The site on this target, a chorismate mutase from Streptosporangiales, poses a problem of mixed chemistry. Its helices display leucine, valine and alanine among arginine and glutamate, so a binder must cover greasy patches while leaving the nearby charges a partner or access to water.

Target sequence: MVGALTRRETPDSVVAAREAIDRVDAALAVLLERRAELAGTIQRLKPVGGFAGRDADRERSLVAEMARRAPVLGEARLGPIMNAVIEAGLHLAEERRSASRERGAETPGTEASPE

Starting design, a helical minibinder of 63 residues: SLKEFADANPFIKEFAEETKAELYAIFKGGAGDSEDEDKAILAFVNEIVEVLLINVYYIYYYY

Here is the predicted structure of the unmutated complex.
């Protein structure tokens, strides 16, 4: 065991941990992408959405529920994380809405403008 | 409720199944053939997608 210093650093153990983390990161990417797509689709079903449709009490409740499943991270760390996720999805939906408006309302001399 | 929303909007179920399939493939990738491991992966993926649907429904639609 002592003469197995390379075995203490065994590539399999470290490599397995890195592969597991990479797999988790891949799943996170899928979840974030799918969440953003679903959120955008659902917002098209509502008359009022986007940033105007945010509700701080519901977001706080969401973070509390997530903290039940992730108690090590907790609400304190999950709150800022989920705010960034929600804002990214809202910004994406705004970008898509602006792009659609541009294609559907081609008016001479009109420039793309945020609303 | 989420169930009523999903029943009225069939795209929710299809979205859920597609997301489950992508996640299952990620976690199954590189794994051996073990029915116990496959069941564990499937249960994990099902729970993840259920939480995803609740998250989006509660924030973006229920209000």
């Amino acid at each position: 065991m002592v003469g197995a210093l390379t075995r203490r650093e065994t590539p399999d153990s470290v490599v397995a941990a890195r592969e597991a983390i990479d797999r988790v990161d891949a799943a996170l990417a899928v979840l974030l992408e799918r969440r953003a797509e679903l959120a955008g689709t659902i917002q098209r079903l509502k008359p009022v959405g986007g940033f105007a449709g945010r509700d701080a009490d519901r977001e706080r409740s969401l973070v509390a529920e997530m903290a039940r499943r992730a108690p090590v991270l907790g609400e304190a760390r999950l709150g800022p994380i989920m705010n960034a996720v929600i804002e990214a999805g809202l910004h994406l939906a705004e970008e898509r809405r602006s792009a659609s408006r541009e294609r559907g309302a081609e008016t001479p001399g009109t420039e793309a403008s945020p609303e | 409720s989420l169930k009523e929303f999903a029943d009225a909007n069939p795209f929710i179920k299809e979205f859920a199944e597609e997301t489950k399939a992508e996640l299952y493939a990620i976690f199954k990738g590189g794994a051996g053939d073990s029915e116990d491991e496959d069941k564990a992966i499937l249960a994990f993926v099902n729970e993840i997608v259920e939480v995803l649907l609740i998250n989006v429904y509660y924030i973006y639609y229920y209000y």

Every structure and every change in binding here comes from computation, not measurement. Each mutant is made from and compared with the template, the best design so far. Target residues are marked as such, and all others are the binder's.

## Mutant 1

Problem: With arginine in place of Val56 and glutamate in place of Tyr58, would binding suffer?

Solution: Yes, it is predicted to suffer. In the template's third helix, Val56 nestles against target Arg35, Leu38, Ala39 and Ile42, and Tyr58 lies against target Arg58. The mutant cannot be placed reliably. A long, charged side chain plausibly suits valine's mostly nonpolar niche poorly, but either mutation could be responsible.

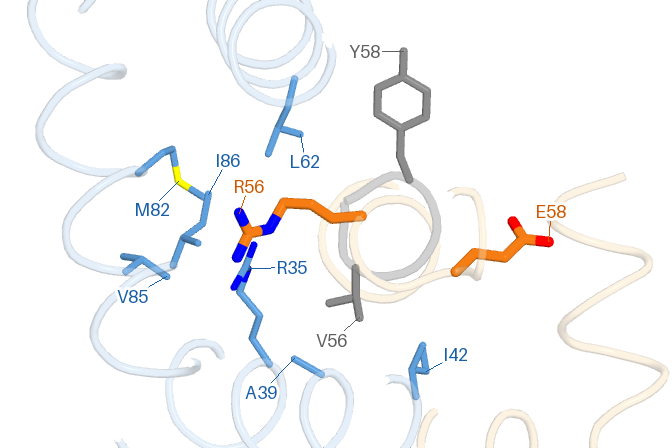
Arginine in place of Val56 and glutamate in place of Tyr58, overlaid on the template's pose, with old side chains gray, new ones orange and target residues, including Arg35 and Ile42, blue. The close-ups each come from a single predicted structure, whose polar contacts are dashed; a bond that most other predictions lack is treated as absent in the text.

## Mutant 2

Problem: Would a mutant with glutamine in place of Gly29 and leucine in place of Ile54 bind less well than the template?

Solution: No, it is predicted to bind better, and it becomes the template. Gly29's backbone hydrogen bond to target Arg23 disappears, and Gln29 finds no lasting partner. Leu54 grazes target Glu65, where isoleucine makes no steady contact. Elsewhere, Leu52 gains target Leu31 while other contacts lapse. The contacts leave the gain unexplained, though both new residues generally favor helices more than those they replace.

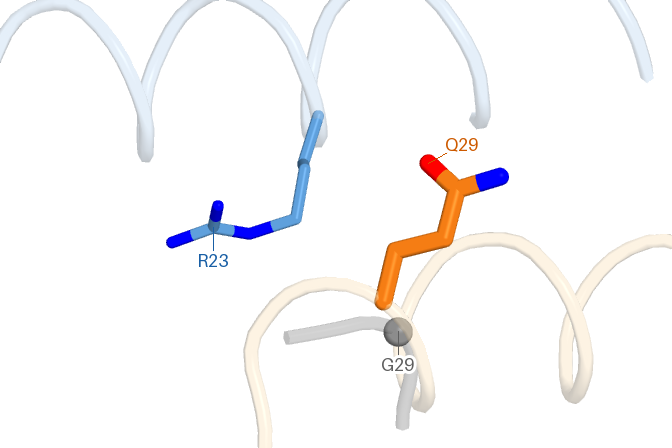
Glutamine in place of Gly29, with target Arg23.

## Mutant 3

Problem: Is tyrosine in place of Gly30 likely to strengthen binding?

Solution: No, predicted binding is far weaker. Gly30, in the second helix, only brushes target Arg23, and with tyrosine no dependable bound arrangement emerges. The ring may lack room, or the backbone may need glycine's flexibility.

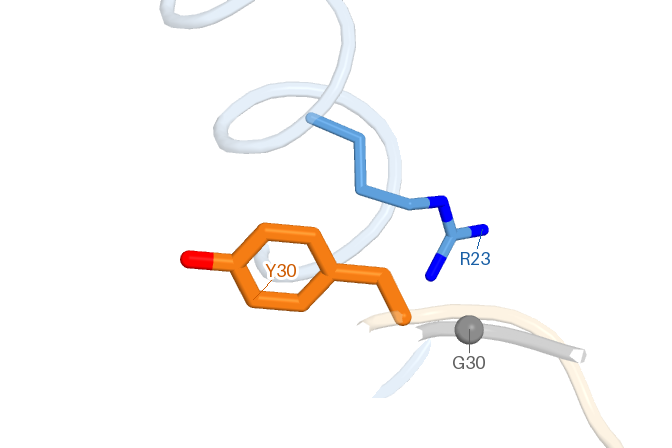
Tyrosine in place of Gly30, with target Arg23.

## Mutant 4

Problem: Would isoleucine in place of Asn55 and tyrosine in place of Ile59 make any difference to binding?

Solution: Yes, the mutant is expected to bind much more weakly. Asn55 hydrogen-bonds to target Arg35 and rests against target Leu62, while Ile59 lightly touches both. The mutant's position is uncertain. Isoleucine's side chain cannot form that hydrogen bond and tyrosine adds bulk nearby, so both may contribute.

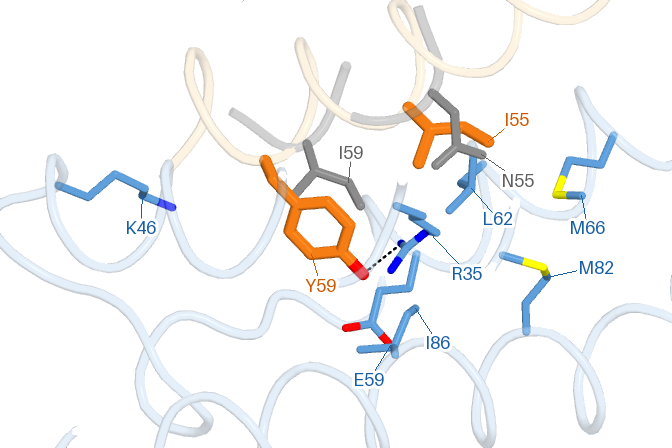
Isoleucine in place of Asn55 and tyrosine in place of Ile59, with target Arg35 and Leu62.

## Mutant 5

Problem: Would a mutant with methionine in place of Phe15 and arginine in place of Tyr57 be preferred over the template?

Solution: Yes, it is predicted to bind better, and both mutations are kept. Met15 retains phenylalanine's contacts with target Arg34 and Leu38 and adds target Glu37, perhaps because a flexible chain follows the surface more closely. Neither residue at position 57 engages the target steadily, but Glu50 gains a salt bridge to target Arg69. Neither mutation can take sole credit.

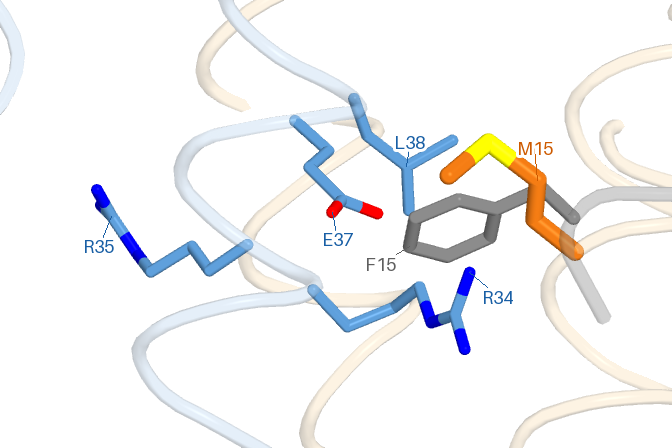
Methionine in place of Phe15, with target Arg34, Glu37 and Leu38.

## Mutant 6

Problem: With glycine in place of Glu50 and aspartate in place of Asn55, would binding suffer?

Solution: Yes, predicted binding suffers badly. The template's Glu50 pairs with target Arg69 and its Asn55 with target Arg35, but the mutant has no trustworthy placement. Glycine removes a charge and may loosen the helix. Aspartate might seem a good partner for arginine, yet its charge could be costly to bury beside target Leu62.

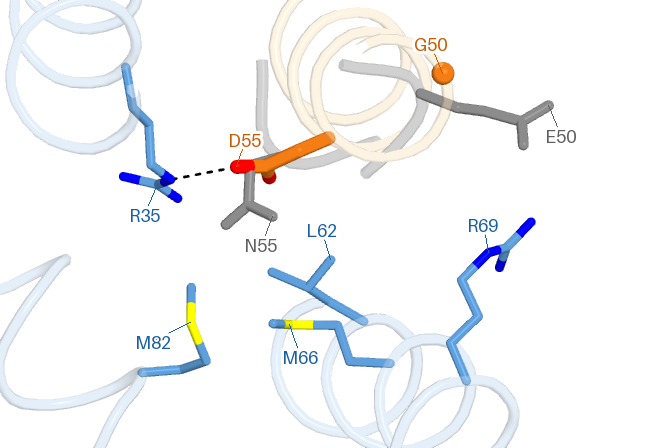
Glycine in place of Glu50 and aspartate in place of Asn55, with target Arg35 and Arg69.

## Mutant 7

Problem: Would a mutant with phenylalanine in place of Glu22 and tryptophan in place of Ser34 bind less well?

Solution: Yes, less well, as modelled. Phe22 still meets target Val30 and Arg34 but cannot reproduce glutamate's salt bridge to that arginine. The binder's loop position 34 has no steady contact before or after, so the lost charge pair is the likelier cause, though it is not tested alone.

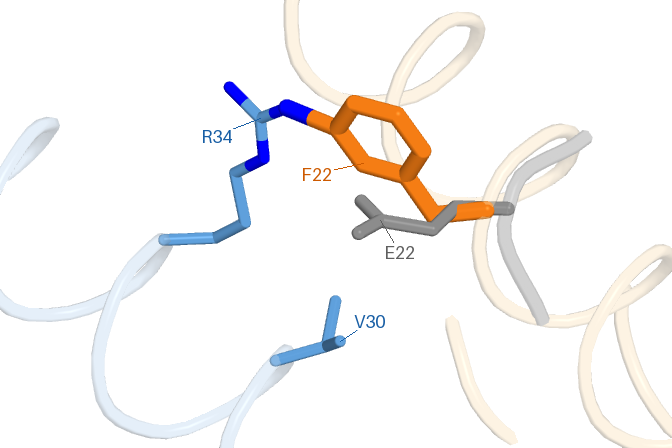
Phenylalanine in place of Glu22, with target Val30 and Arg34.

## Mutant 8

Problem: Is leucine in place of Ile48 likely to strengthen binding?

Solution: Yes, stronger binding is predicted, and the mutation joins the template. Ile48 sits against target Leu31, which Leu48 only skims in this model, so added contact does not explain the gain. Leucine branches farther from the backbone and may fit the third helix more comfortably.

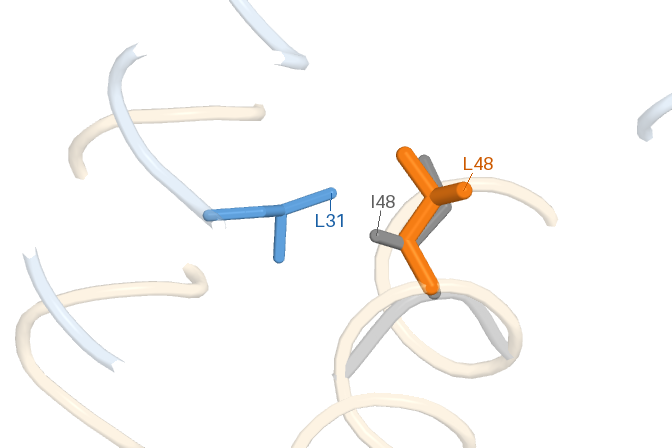
Leucine in place of Ile48, with target Leu31.

## Mutant 9

Problem: Would tryptophan in place of Val56 leave the design binding any differently?

Solution: Yes, it is computed to bind more weakly. Trp56 keeps valine's contact with target Leu38 and also reaches target Arg34, hydrogen-bonding to its backbone. Extra contacts need not help, since a large ring may strain the surrounding fit. Together with the arginine in mutant 1, this suggests that space here is limited.

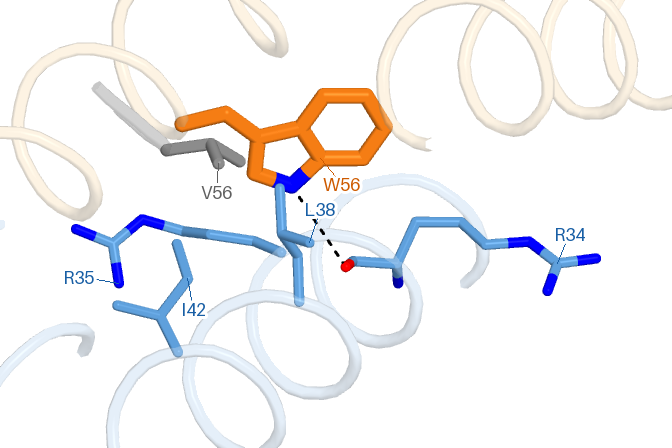
Tryptophan in place of Val56, with target Arg34 and Leu38.

## Mutant 10

Problem: Would a mutant with glutamine in place of both Gly30 and Asn55 be preferred for engaging the target?

Solution: No, the template is predicted to bind far better. Gln55 preserves asparagine's contacts, including the hydrogen bond to target Arg35, and Gln30 meets target Arg23 more fully than glycine does. However, Ile26 loses that arginine and Leu54 loses target Leu62. Either longer side chain may displace its neighbors.

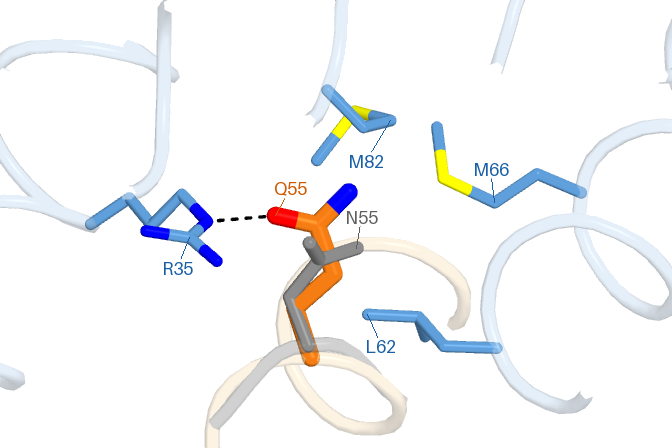
Glutamine in place of Asn55, with target Arg35 and Leu62.

## Mutant 11

Problem: With lysine in place of Glu14 and tryptophan in place of Tyr62, would binding suffer?

Solution: No, predicted binding actually improves, and both mutations carry forward. Tyr62 leans on target Arg58, whereas Trp62 settles among target Val48, Gly53, Arg54, Ile86 and Leu90 and hydrogen-bonds to the backbone of target Gly50. Tryptophan offers both a broad nonpolar face and a hydrogen-bond donor. That probably explains the gain, although position 14, without steady contact in either form, could contribute through charge.

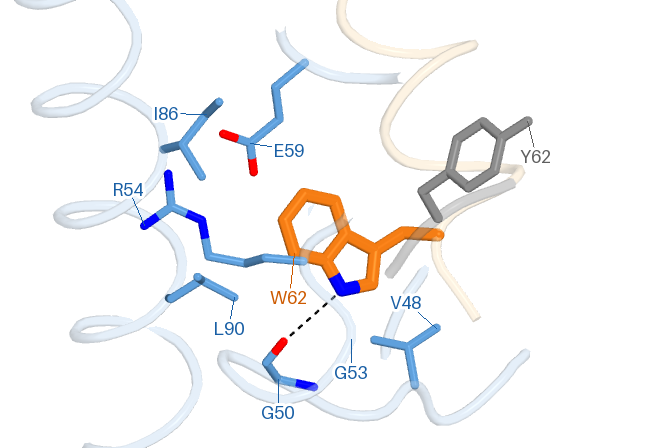
Tryptophan in place of Tyr62, with target Val48, Gly50, Ile86 and Leu90.

## Mutant 12

Problem: Would a mutant with arginine in place of Ile26 and valine in place of Phe27 bind less well than the template?

Solution: Yes, it is expected to bind far less well. Ile26 and Phe27 together cover target Arg23, Ala26 and Ala27. Arg26 shifts to target Val30, and the smaller Val27 scarcely reaches the surface. Poorer nonpolar cover and a positive charge near target Arg23 are both plausible costs.

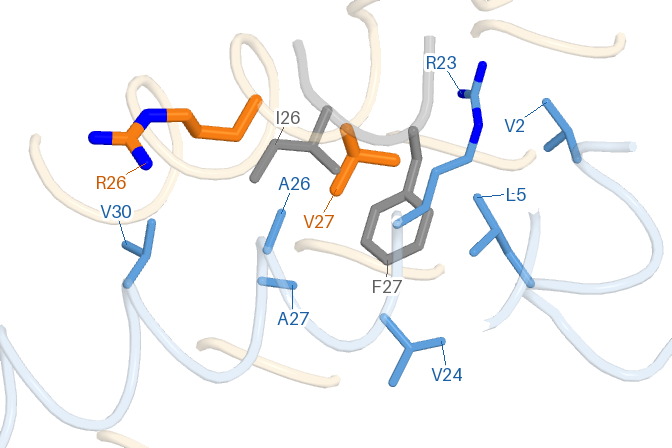
Arginine in place of Ile26 and valine in place of Phe27, with target Arg23, Ala27 and Val30.

## Mutant 13

Problem: Are tyrosine in place of Met15 and phenylalanine in place of Leu23 likely to strengthen binding?

Solution: No, computed binding weakens greatly. Position 15 still meets target Glu37 and Leu38, and position 23 still meets target Ala27, Val30 and Leu31. But Ile26 loses target Arg23 and Leu52 loses target Leu31, suggesting that one or both rings prop the surfaces apart.

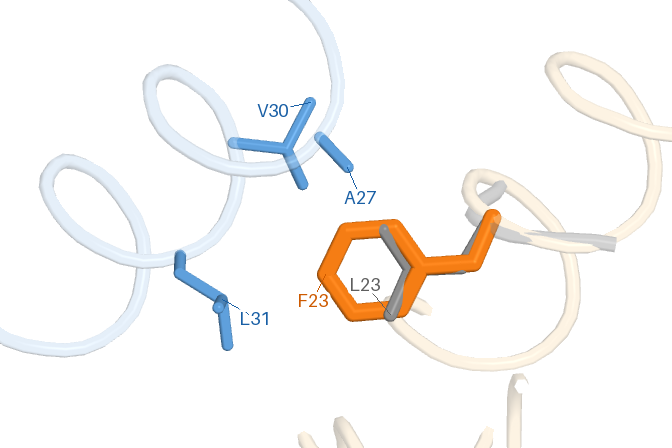
Phenylalanine in place of Leu23, with target Ala27, Val30 and Leu31.

## Mutant 14

Problem: Would phenylalanine in place of Leu23 and histidine in place of Tyr63 change binding at all?

Solution: Yes, it is predicted to be much weaker. Phe23 keeps leucine's partners, and His63, like tyrosine, only grazes the target around its Gly53. The contacts show no clear cause. Phe23 is shared with mutant 13, which casts suspicion on its bulk without isolating it.

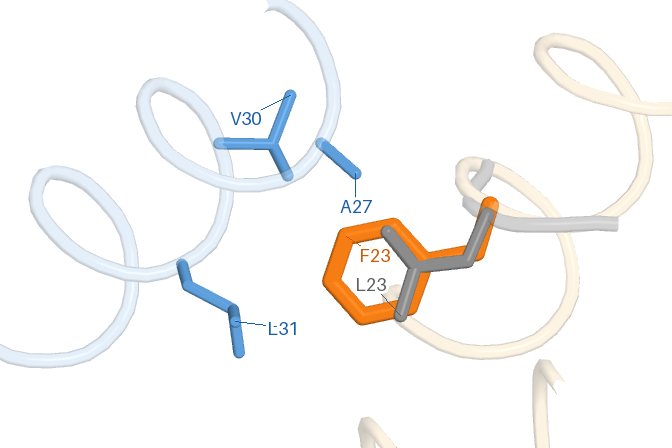
Phenylalanine in place of Leu23, beside target Ala27, Val30 and Leu31.

## Mutant 15

Problem: Would a mutant with tryptophan in place of Ile12 be preferred over the template?

Solution: No, the template binds far better in the prediction. Ile12 lightly touches target Leu38 and Ile42. Trp12 presses more closely on that leucine, but Tyr58 loses its hydrogen bond to target Glu59, and Trp62 loses target Gly53 and Arg54. Added bulk here seems to disturb the fit elsewhere.

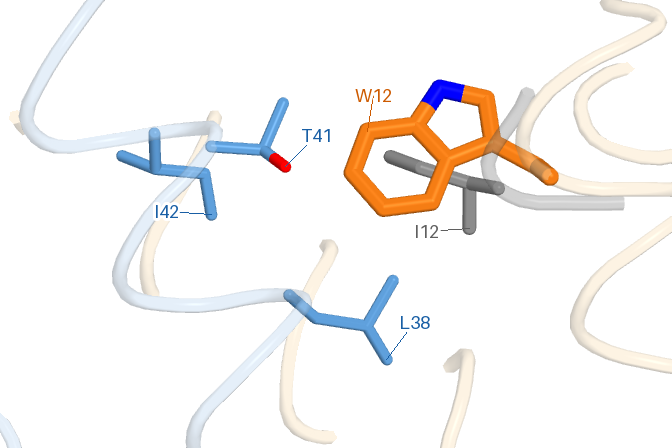
Tryptophan in place of Ile12, with target Leu38, Thr41 and Ile42.

## Mutant 16

Problem: With asparagine in place of Ala8 and glutamate in place of Ala40, would binding suffer?

Solution: No, predicted binding holds about steady, and the template is unchanged. Position 8 has no lasting contact either way, and position 40 trades a faint touch on target Met1 for one on target Val2. These peripheral positions probably leave polar side chains in water.

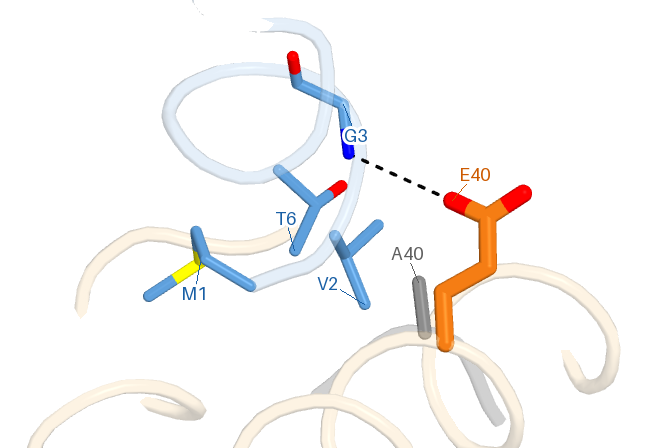
Glutamate in place of Ala40, with target Met1 and Val2.

## Mutant 17

Problem: Would a mutant with leucine in place of Gly30 bind less well?

Solution: Yes, weaker binding is predicted. Where glycine hardly reaches target Arg23, Leu30 contacts target Met1, Leu5 and Arg23, so the contacts do not explain the loss. Mutants carrying tyrosine or glutamine here also fall behind, suggesting that glycine's size or backbone freedom matters.

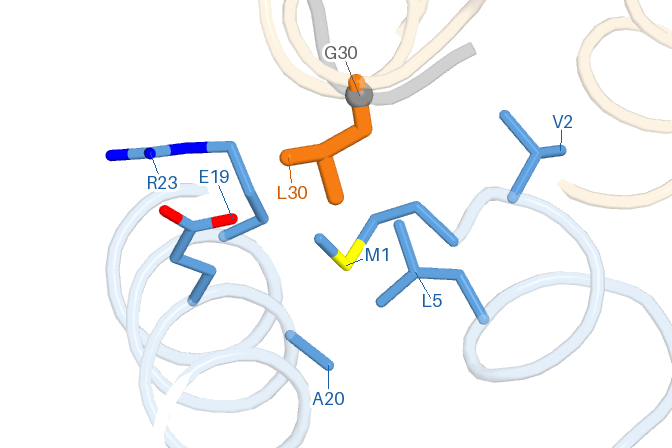
Leucine in place of Gly30, with target Met1, Leu5 and Arg23.

## What the target wants

The best design overall: SLKEFADANPFIKKMAEETKAELYAIFKQGAGDSEDEDKAILAFVNELVEVLLLNVRYIYYWY

It carries Lys14, Met15, Gln29, Leu48, Leu54, Arg57 and Trp62. It is predicted to bind far better than the starting design, and its interface is modelled with confidence.

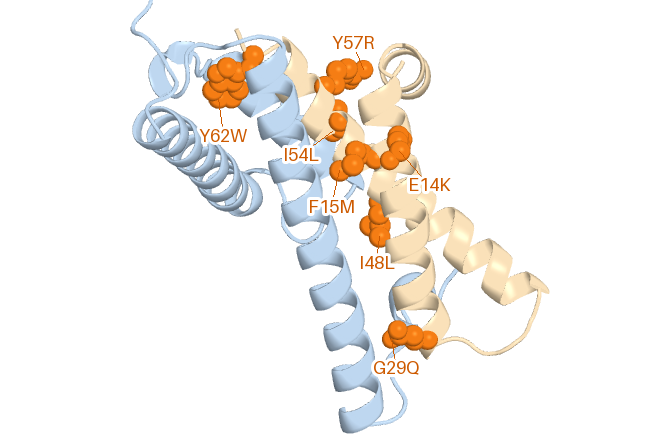
The final complex, with the target pale blue, the binder pale orange and side chains that differ from the start as orange spheres.

The predictions favor closely fitted nonpolar side chains along the target helix from its Arg23 to its Ile42. Phe11, Met15, Leu23, Ile26 and Phe27 supply them from the binder's second helix, and Leu48, Leu52, Val56 and Ile59 from the third. The favored polar partners are Glu22 for target Arg34, Asn55 for target Arg35 and Tyr58 for target Glu59. A large aromatic appears welcome at position 62, where tryptophan reaches target Ile86 and Leu90.

The predictions disfavor replacing Gly30 or putting tryptophan at position 12 or 56, even when contacts are added. Less certainly, since these mutations come in pairs, they also argue against phenylalanine at position 23, giving up Glu22 or Asn55, and thinning the nonpolar cover at positions 26 and 27.